# Helices 2 and 3 of a minibinder against a GIY-YIG nuclease family protein

The target is a GIY-YIG nuclease family protein from Eubacteriales.

Target sequence: MVRIRISENLILIKQEFTDKIIIDEDIENQPKGNRGIYGLFIIENDFKECAYIGKSEIISSRITNHLYKIIDGNHAVIKLNKAFLDKESKILCEFVEPVEYRFDNYYKDAQRLASRECYWIDKYQEINQCIEQVPEGRRPDKNWWNEQAKK

Starting binder, 80 residues: SDKAYKEAVKLAEKALKEIKKEIKSADDETLKTLSKFETQLKVSLEELKEAKADGHDEVVDDTINIIKTQVKFFKKFINQ

Every structure here, and every effect of a mutation, was computed by a structure prediction model and not measured.

## The target's N-terminal stretch and its Tyr68–Asp72 helix

The first step was E47D, in helix 2 of the binder. It was predicted to bind more weakly than the starting design, which remained the running best. Glu47 had hydrogen-bonded to the target's Ser7 and, through its side chain, to the backbone of Glu8, despite sitting near that residue's like charge. Asp47 kept the Ser7 bond and gained a salt bridge with Arg5, but lost the bond to Glu8. The shorter acid probably could not serve both places at once.

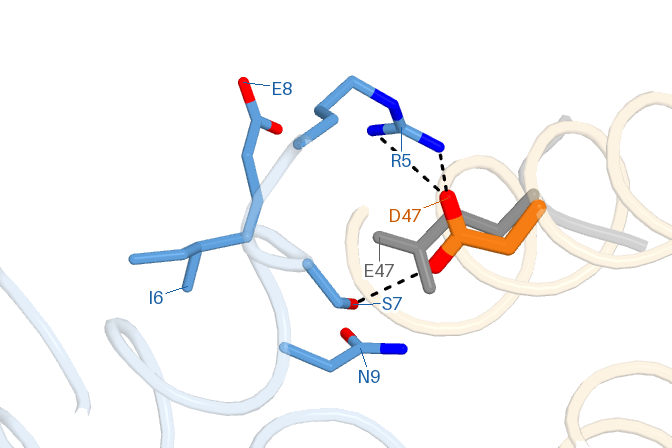
E47D, with the old side chain in gray, the new one in orange and target residues Arg5, Ile6, Ser7, Glu8 and Asn9 in blue. Dashes in these pictures mark polar contacts in a single prediction; the text follows the consensus of the predictions, so the two can differ.

Next came F73V, in helix 3. Predicted binding was stronger, and Val73 was carried forward. Phe73 had lain against the target's Tyr68, Ile71 and Asp72; Val73 kept only Asp72. Nearby, the binder's Gln40 gained a hydrogen bond to Tyr68 and Lys76 a salt bridge with Asp72, while Asp62 lost its hydrogen bond to Asn65. The smaller side chain may have let its neighbours settle better, though the contacts alone do not prove it.

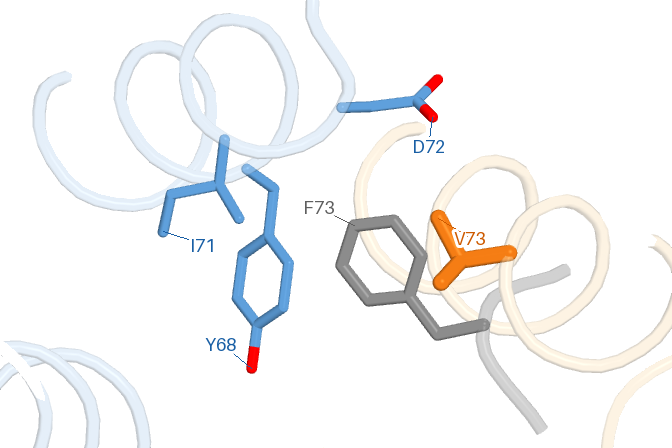
F73V, shown with target residues Tyr68, Ile71 and Asp72.

The following step, D54E, was at the far end of helix 2. It scored about level with the running best, so Asp54 stayed. Asp54 had only grazed the target's Val2 and Arg3, and Glu54 held no lasting contact at all. With so little at stake on either side, a flat result is unsurprising.

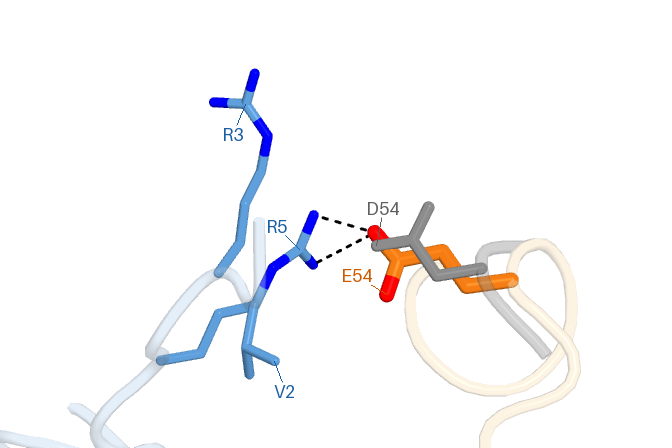
D54E, shown with target residues Val2, Arg3 and Arg5.

T69S then altered the middle of helix 3. It was predicted to destabilize the complex by a wide margin, and Thr69 was retained. Thr69 had rested on the target's Tyr68 and Asp72, whereas Ser69 made only slight contact with Tyr68 and the target's own Lys69. Gln40 also lost its hydrogen bond to Tyr68 and its contact with Asn9. Serine lacks threonine's methyl group, and that small loss of nonpolar surface is the likeliest cause.

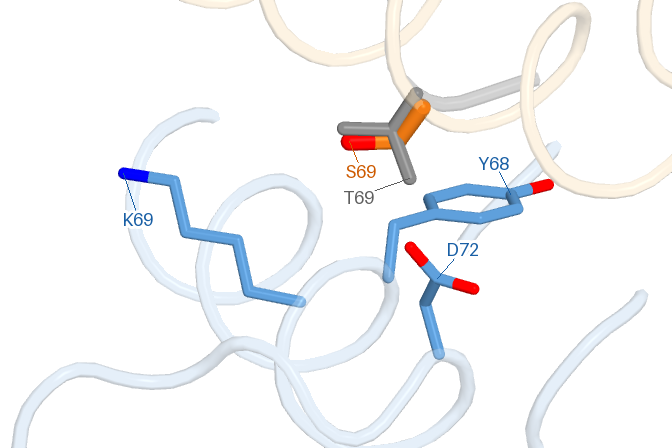
T69S, shown with target residues Tyr68, Lys69 and Asp72.

## The segment from Ser56 to Arg62, and Tyr68

At the start of helix 3, the mutation was E58W. It scored far below the running best, and the model offered no placement of the mutant that it trusted. Glu58 had hydrogen-bonded to the target's Ser56 and to the backbone of Glu57, and had formed a salt bridge with Arg62. Tryptophan is large and uncharged, so it could not have replaced that salt bridge. Glu58 stayed.

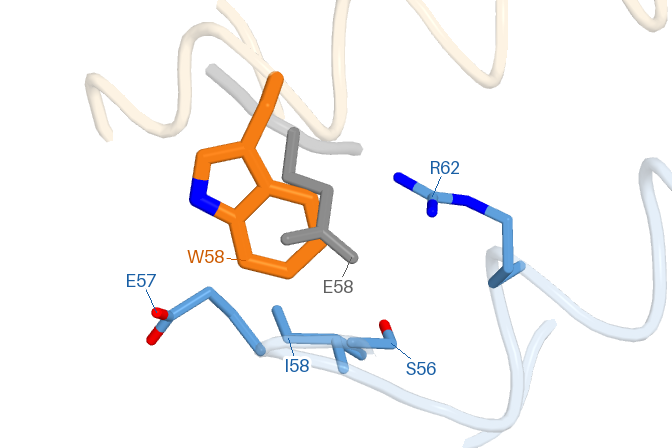
E58W, with the variant laid onto the earlier design's pose, shown with target residues Ser56, Glu57, Ile58 and Arg62.

The next step paired two mutations, E50D/D62G, one in each helix. Predicted binding was much weaker, and neither was kept. Glu50 had held a salt bridge with the target's Arg5, and Asp50 held nothing steadily. Asp62 had bonded to Ser61 and Arg62, including a salt bridge with Arg62; in a different predicted pose, Gly62 merely came near Gln111. Glycine has no side chain to make such contacts, but the pair cannot show which change did the harm.

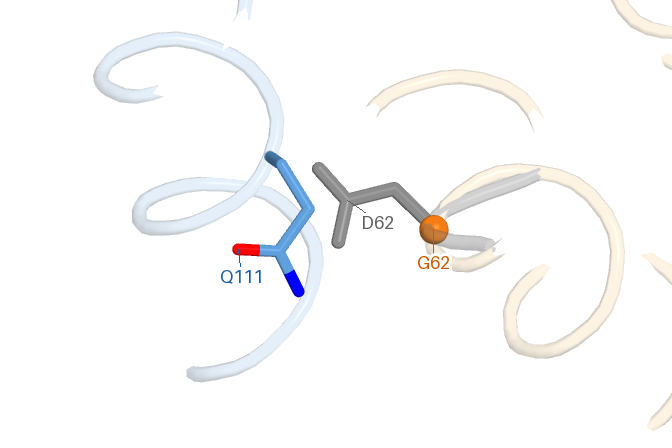
D62G, with the old binder laid onto the new pose, shown with target residue Gln111.

V59A followed, one turn before Asp62 in helix 3. It was predicted to bind more weakly, so Val59 remained. Val59 had pressed against the target's Ile58; Ala59 touched Ile58 and Ser61 only lightly. The smaller side chain presumably buried less nonpolar surface.

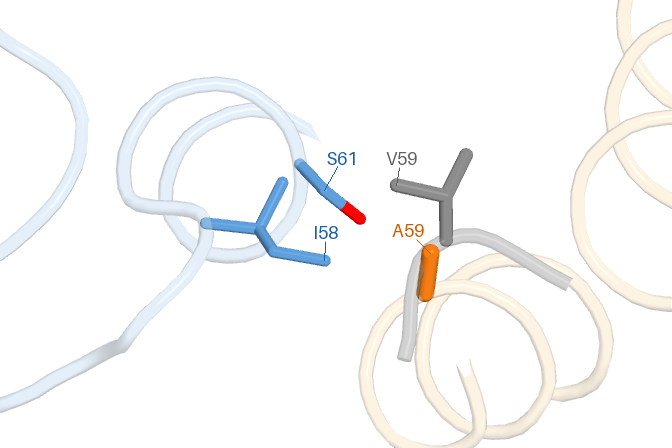
V59A, shown with target residues Ile58 and Ser61.

Farther along the same helix, the mutation Q70E was tried. It was predicted to bind far more weakly, again without a placement the model trusted, and Gln70 was kept. Gln70 had both hydrogen-bonded to the target's Tyr68 and lain against it. Glutamate is nearly the same size, so the added negative charge is the probable problem.

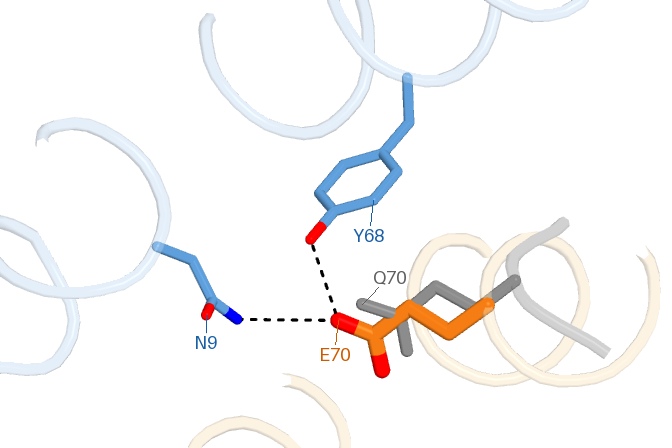
Q70E, shown with target residues Asn9 and Tyr68.

D62H returned to position 62, this time as a single mutation. It scored far below the running best, and Asp62 stayed. Asp62's bonds to Ser61 and Arg62 disappeared as the predicted pose changed, leaving His62 against the target's Gln111, Ala114 and Ser115. Histidine's bulkier ring may simply not fit where the small aspartate did.

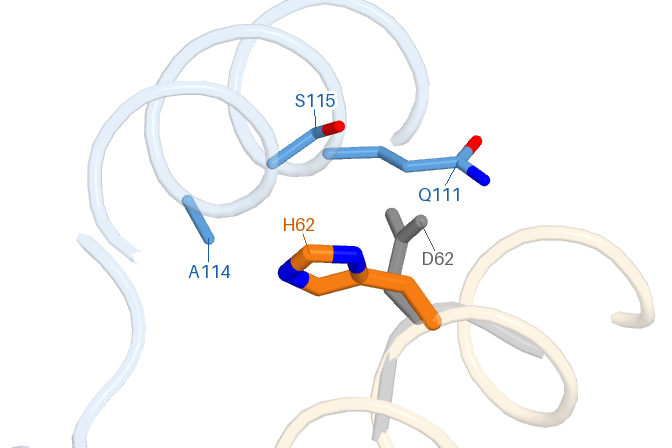
D62H, with the old binder laid onto the new pose, shown with target residues Gln111, Ala114 and Ser115.

## Helix 2 over Asn9, with Asp72 at the other side

Q40F moved attention to the face of helix 2 that lies over the target's Asn9. It was predicted to destabilize the complex strongly, and Gln40 was retained. Gln40 had bonded to Asn9 through its backbone and to Tyr68 as well. Phe40 gained contact with Leu12 and still touched Tyr68, but both hydrogen bonds were gone, and the binder's Val43 also came away from Asn9. An aromatic ring cannot stand in for glutamine's polar amide, which fits the result.

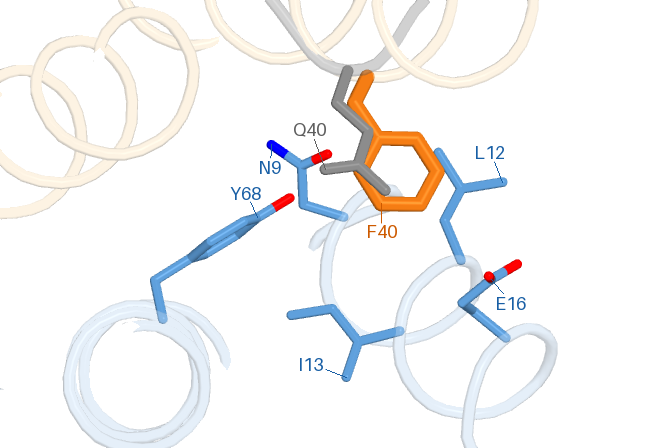
Q40F, shown with target residues Asn9, Leu12, Ile13, Glu16 and Tyr68.

One turn on, the step was V43K. Its predicted binding was much weaker, and Val43 stayed. Val43 had lain against the target's Glu8 and Asn9. Lys43 formed a salt bridge with Glu8 and reached Leu12, yet lost Asn9, as did Gln40. The new salt bridge evidently did not make up for what was lost; this spot seems to prefer a nonpolar side chain.

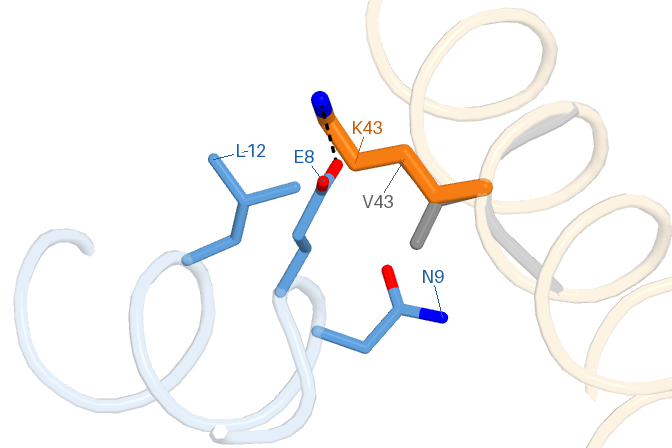
V43K, with the old binder laid onto the new pose, shown with target residues Glu8, Asn9 and Leu12.

D62N/V73E changed two positions in helix 3 together. The pair scored far below the running best, and neither mutation was carried forward. The predicted pose shifted, neither Asn62 nor Glu73 kept a steady contact, and Gln40 lost its bonds to Asn9 and Tyr68. Glu73 would have brought a negative charge toward the target's Asp72, a plausible source of repulsion, but this step does not separate the two changes.

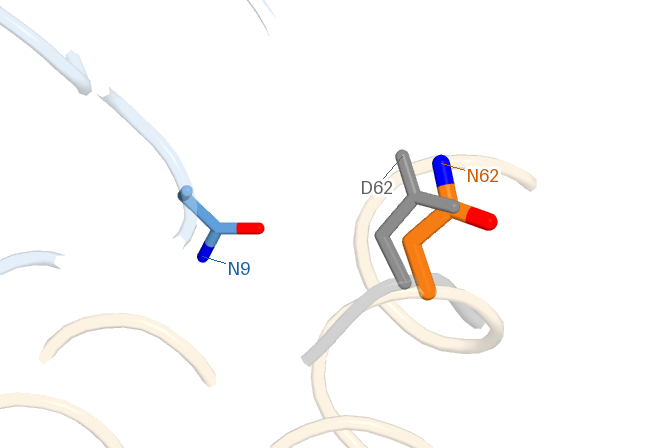
D62N, with the old binder laid onto the new pose, shown with target residue Asn9.

## The Asp141 loop, and both helices again

D57S was made at the start of helix 3. Predicted binding was stronger, and Ser57 joined the running best. Asp57 had made no steady contact, while Ser57 hydrogen-bonded to the target's Asp141. Exchanging an acid for a neutral polar residue beside another acid probably removed some repulsion.

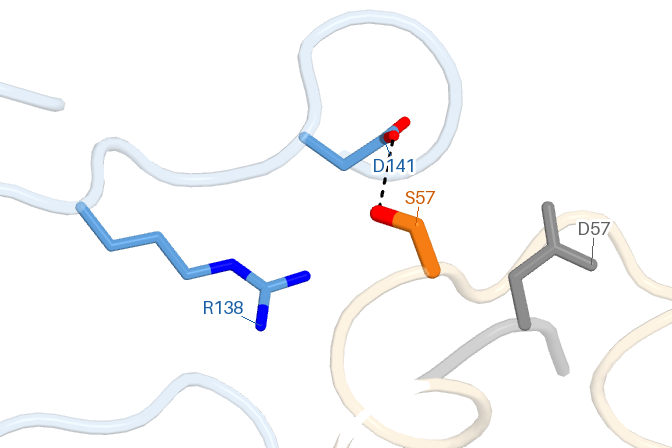
D57S, shown with target residues Arg138 and Asp141.

D54E was then tried again, now alongside Val73 and Ser57. Once more the score was about unchanged, and Asp54 stayed. Asp54 had been touching the target's Val2, and Glu54 instead formed a salt bridge with Arg3. The contacts do not explain why that gain added nothing.

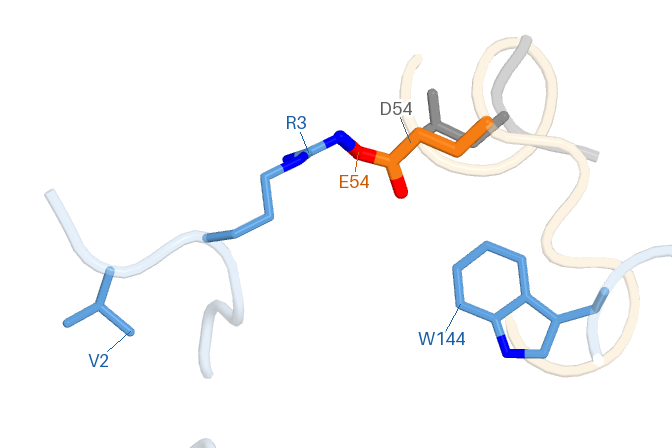
D54E, shown with target residues Val2, Arg3 and Trp144.

The next pair was V59I/Q70F, both in helix 3. It was predicted to bind far more weakly, and both mutations were dropped. Ile59 still met the target's Ile58. Phe70 touched Asn9 and Tyr68 but gave up the hydrogen bond to Tyr68, and Gln40 lost its backbone bond to Asn9. The loss of glutamine's polar group is a reasonable suspect, though the two were never tested apart.

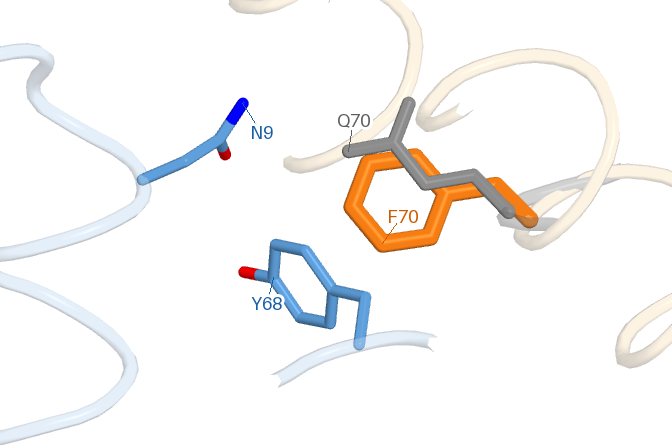
Q70F, shown with target residues Asn9 and Tyr68.

V43I/V73L enlarged one nonpolar side chain in each helix. Together they were predicted to stabilize the complex, and both were carried forward. Ile43 kept the contacts of Val43 with the target's Glu8 and Asn9. Leu73 stayed on Asp72 and added Ile71, while Lys76 gained a hydrogen bond to the backbone of Asp72. Extra nonpolar surface may have helped, but the share of each mutation is unknown.

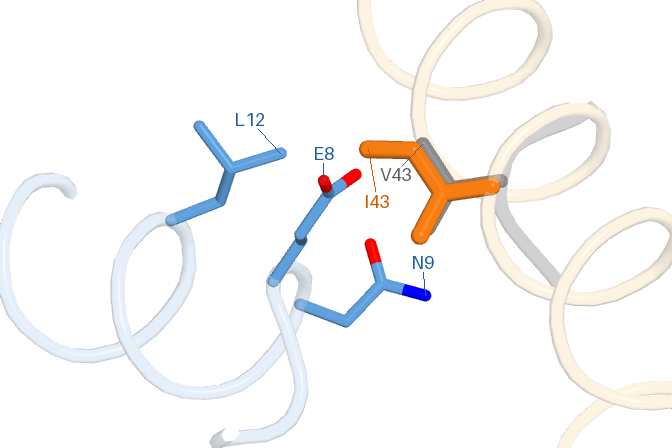
V43I, shown with target residues Glu8, Asn9 and Leu12.

D54N/D62N took away two negative charges. The pair scored about the same as the running best, which was left as it was. Asn54, like Asp54, only brushed the target's Trp144. Asn62 kept its hydrogen bond to Ser61 but lost the salt bridge with Arg62, and Glu58 lost its own salt bridge with Arg62 too. Why such losses cost so little is not clear from the contacts.

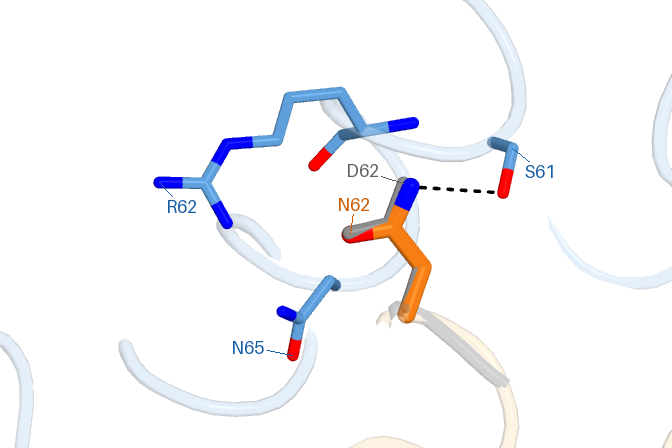
D62N, shown with target residues Ser61, Arg62 and Asn65.

## The final complex

The best design overall carries V43I, D57S and F73L relative to the start, and is predicted to bind far more tightly than it.

Final binder: SDKAYKEAVKLAEKALKEIKKEIKSADDETLKTLSKFETQLKISLEELKEAKADGHSEVVDDTINIIKTQVKLFKKFINQ

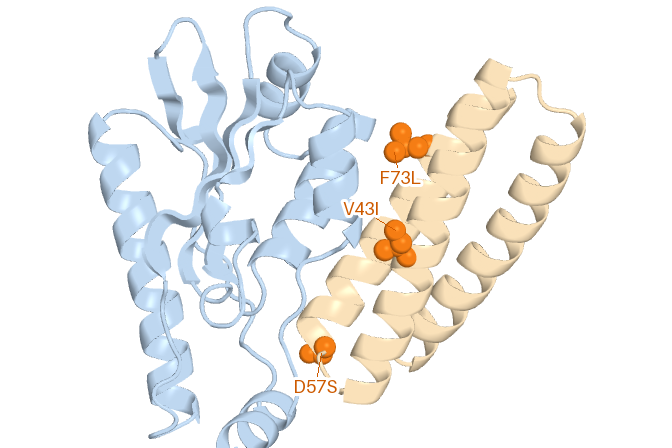
The whole final complex, with the target in pale blue, the binder in pale orange and the side chains that differ from the start as orange spheres.

## What this target wants from a binder

The predictions favor two helices with different duties. On helix 2, position 40 wants glutamine, whose polar side chain reaches Tyr68 while its backbone bonds to Asn9; phenylalanine there scored far worse. Position 43 wants a nonpolar side chain over Glu8 and Asn9, and lysine is best avoided even though it can pair with Glu8. Position 47 favors glutamate over the shorter aspartate.

On helix 3, glutamate at 58 suits Ser56 and Arg62, and tryptophan does not. Position 59 needs more nonpolar bulk than alanine to cover Ile58. Threonine at 69 and neutral glutamine at 70 serve Tyr68, with serine and glutamate respectively much poorer. At 73, valine was favored over phenylalanine, and leucine did well alongside V43I; glutamate near Asp72 looks unwise, though it was tried only with D62N. Near Asp141, serine at 57 was favored over aspartate.

Two positions call for more caution. At 62, histidine was strongly disfavored, but asparagine was tolerated in one pairing and not in another, so the salt bridge with Arg62 may not be essential. Position 54 looks permissive: glutamate made no difference in either background, nor did asparagine when paired with D62N. Effort is better spent on the contacts with Asn9, Ile58, Tyr68 and Asp72.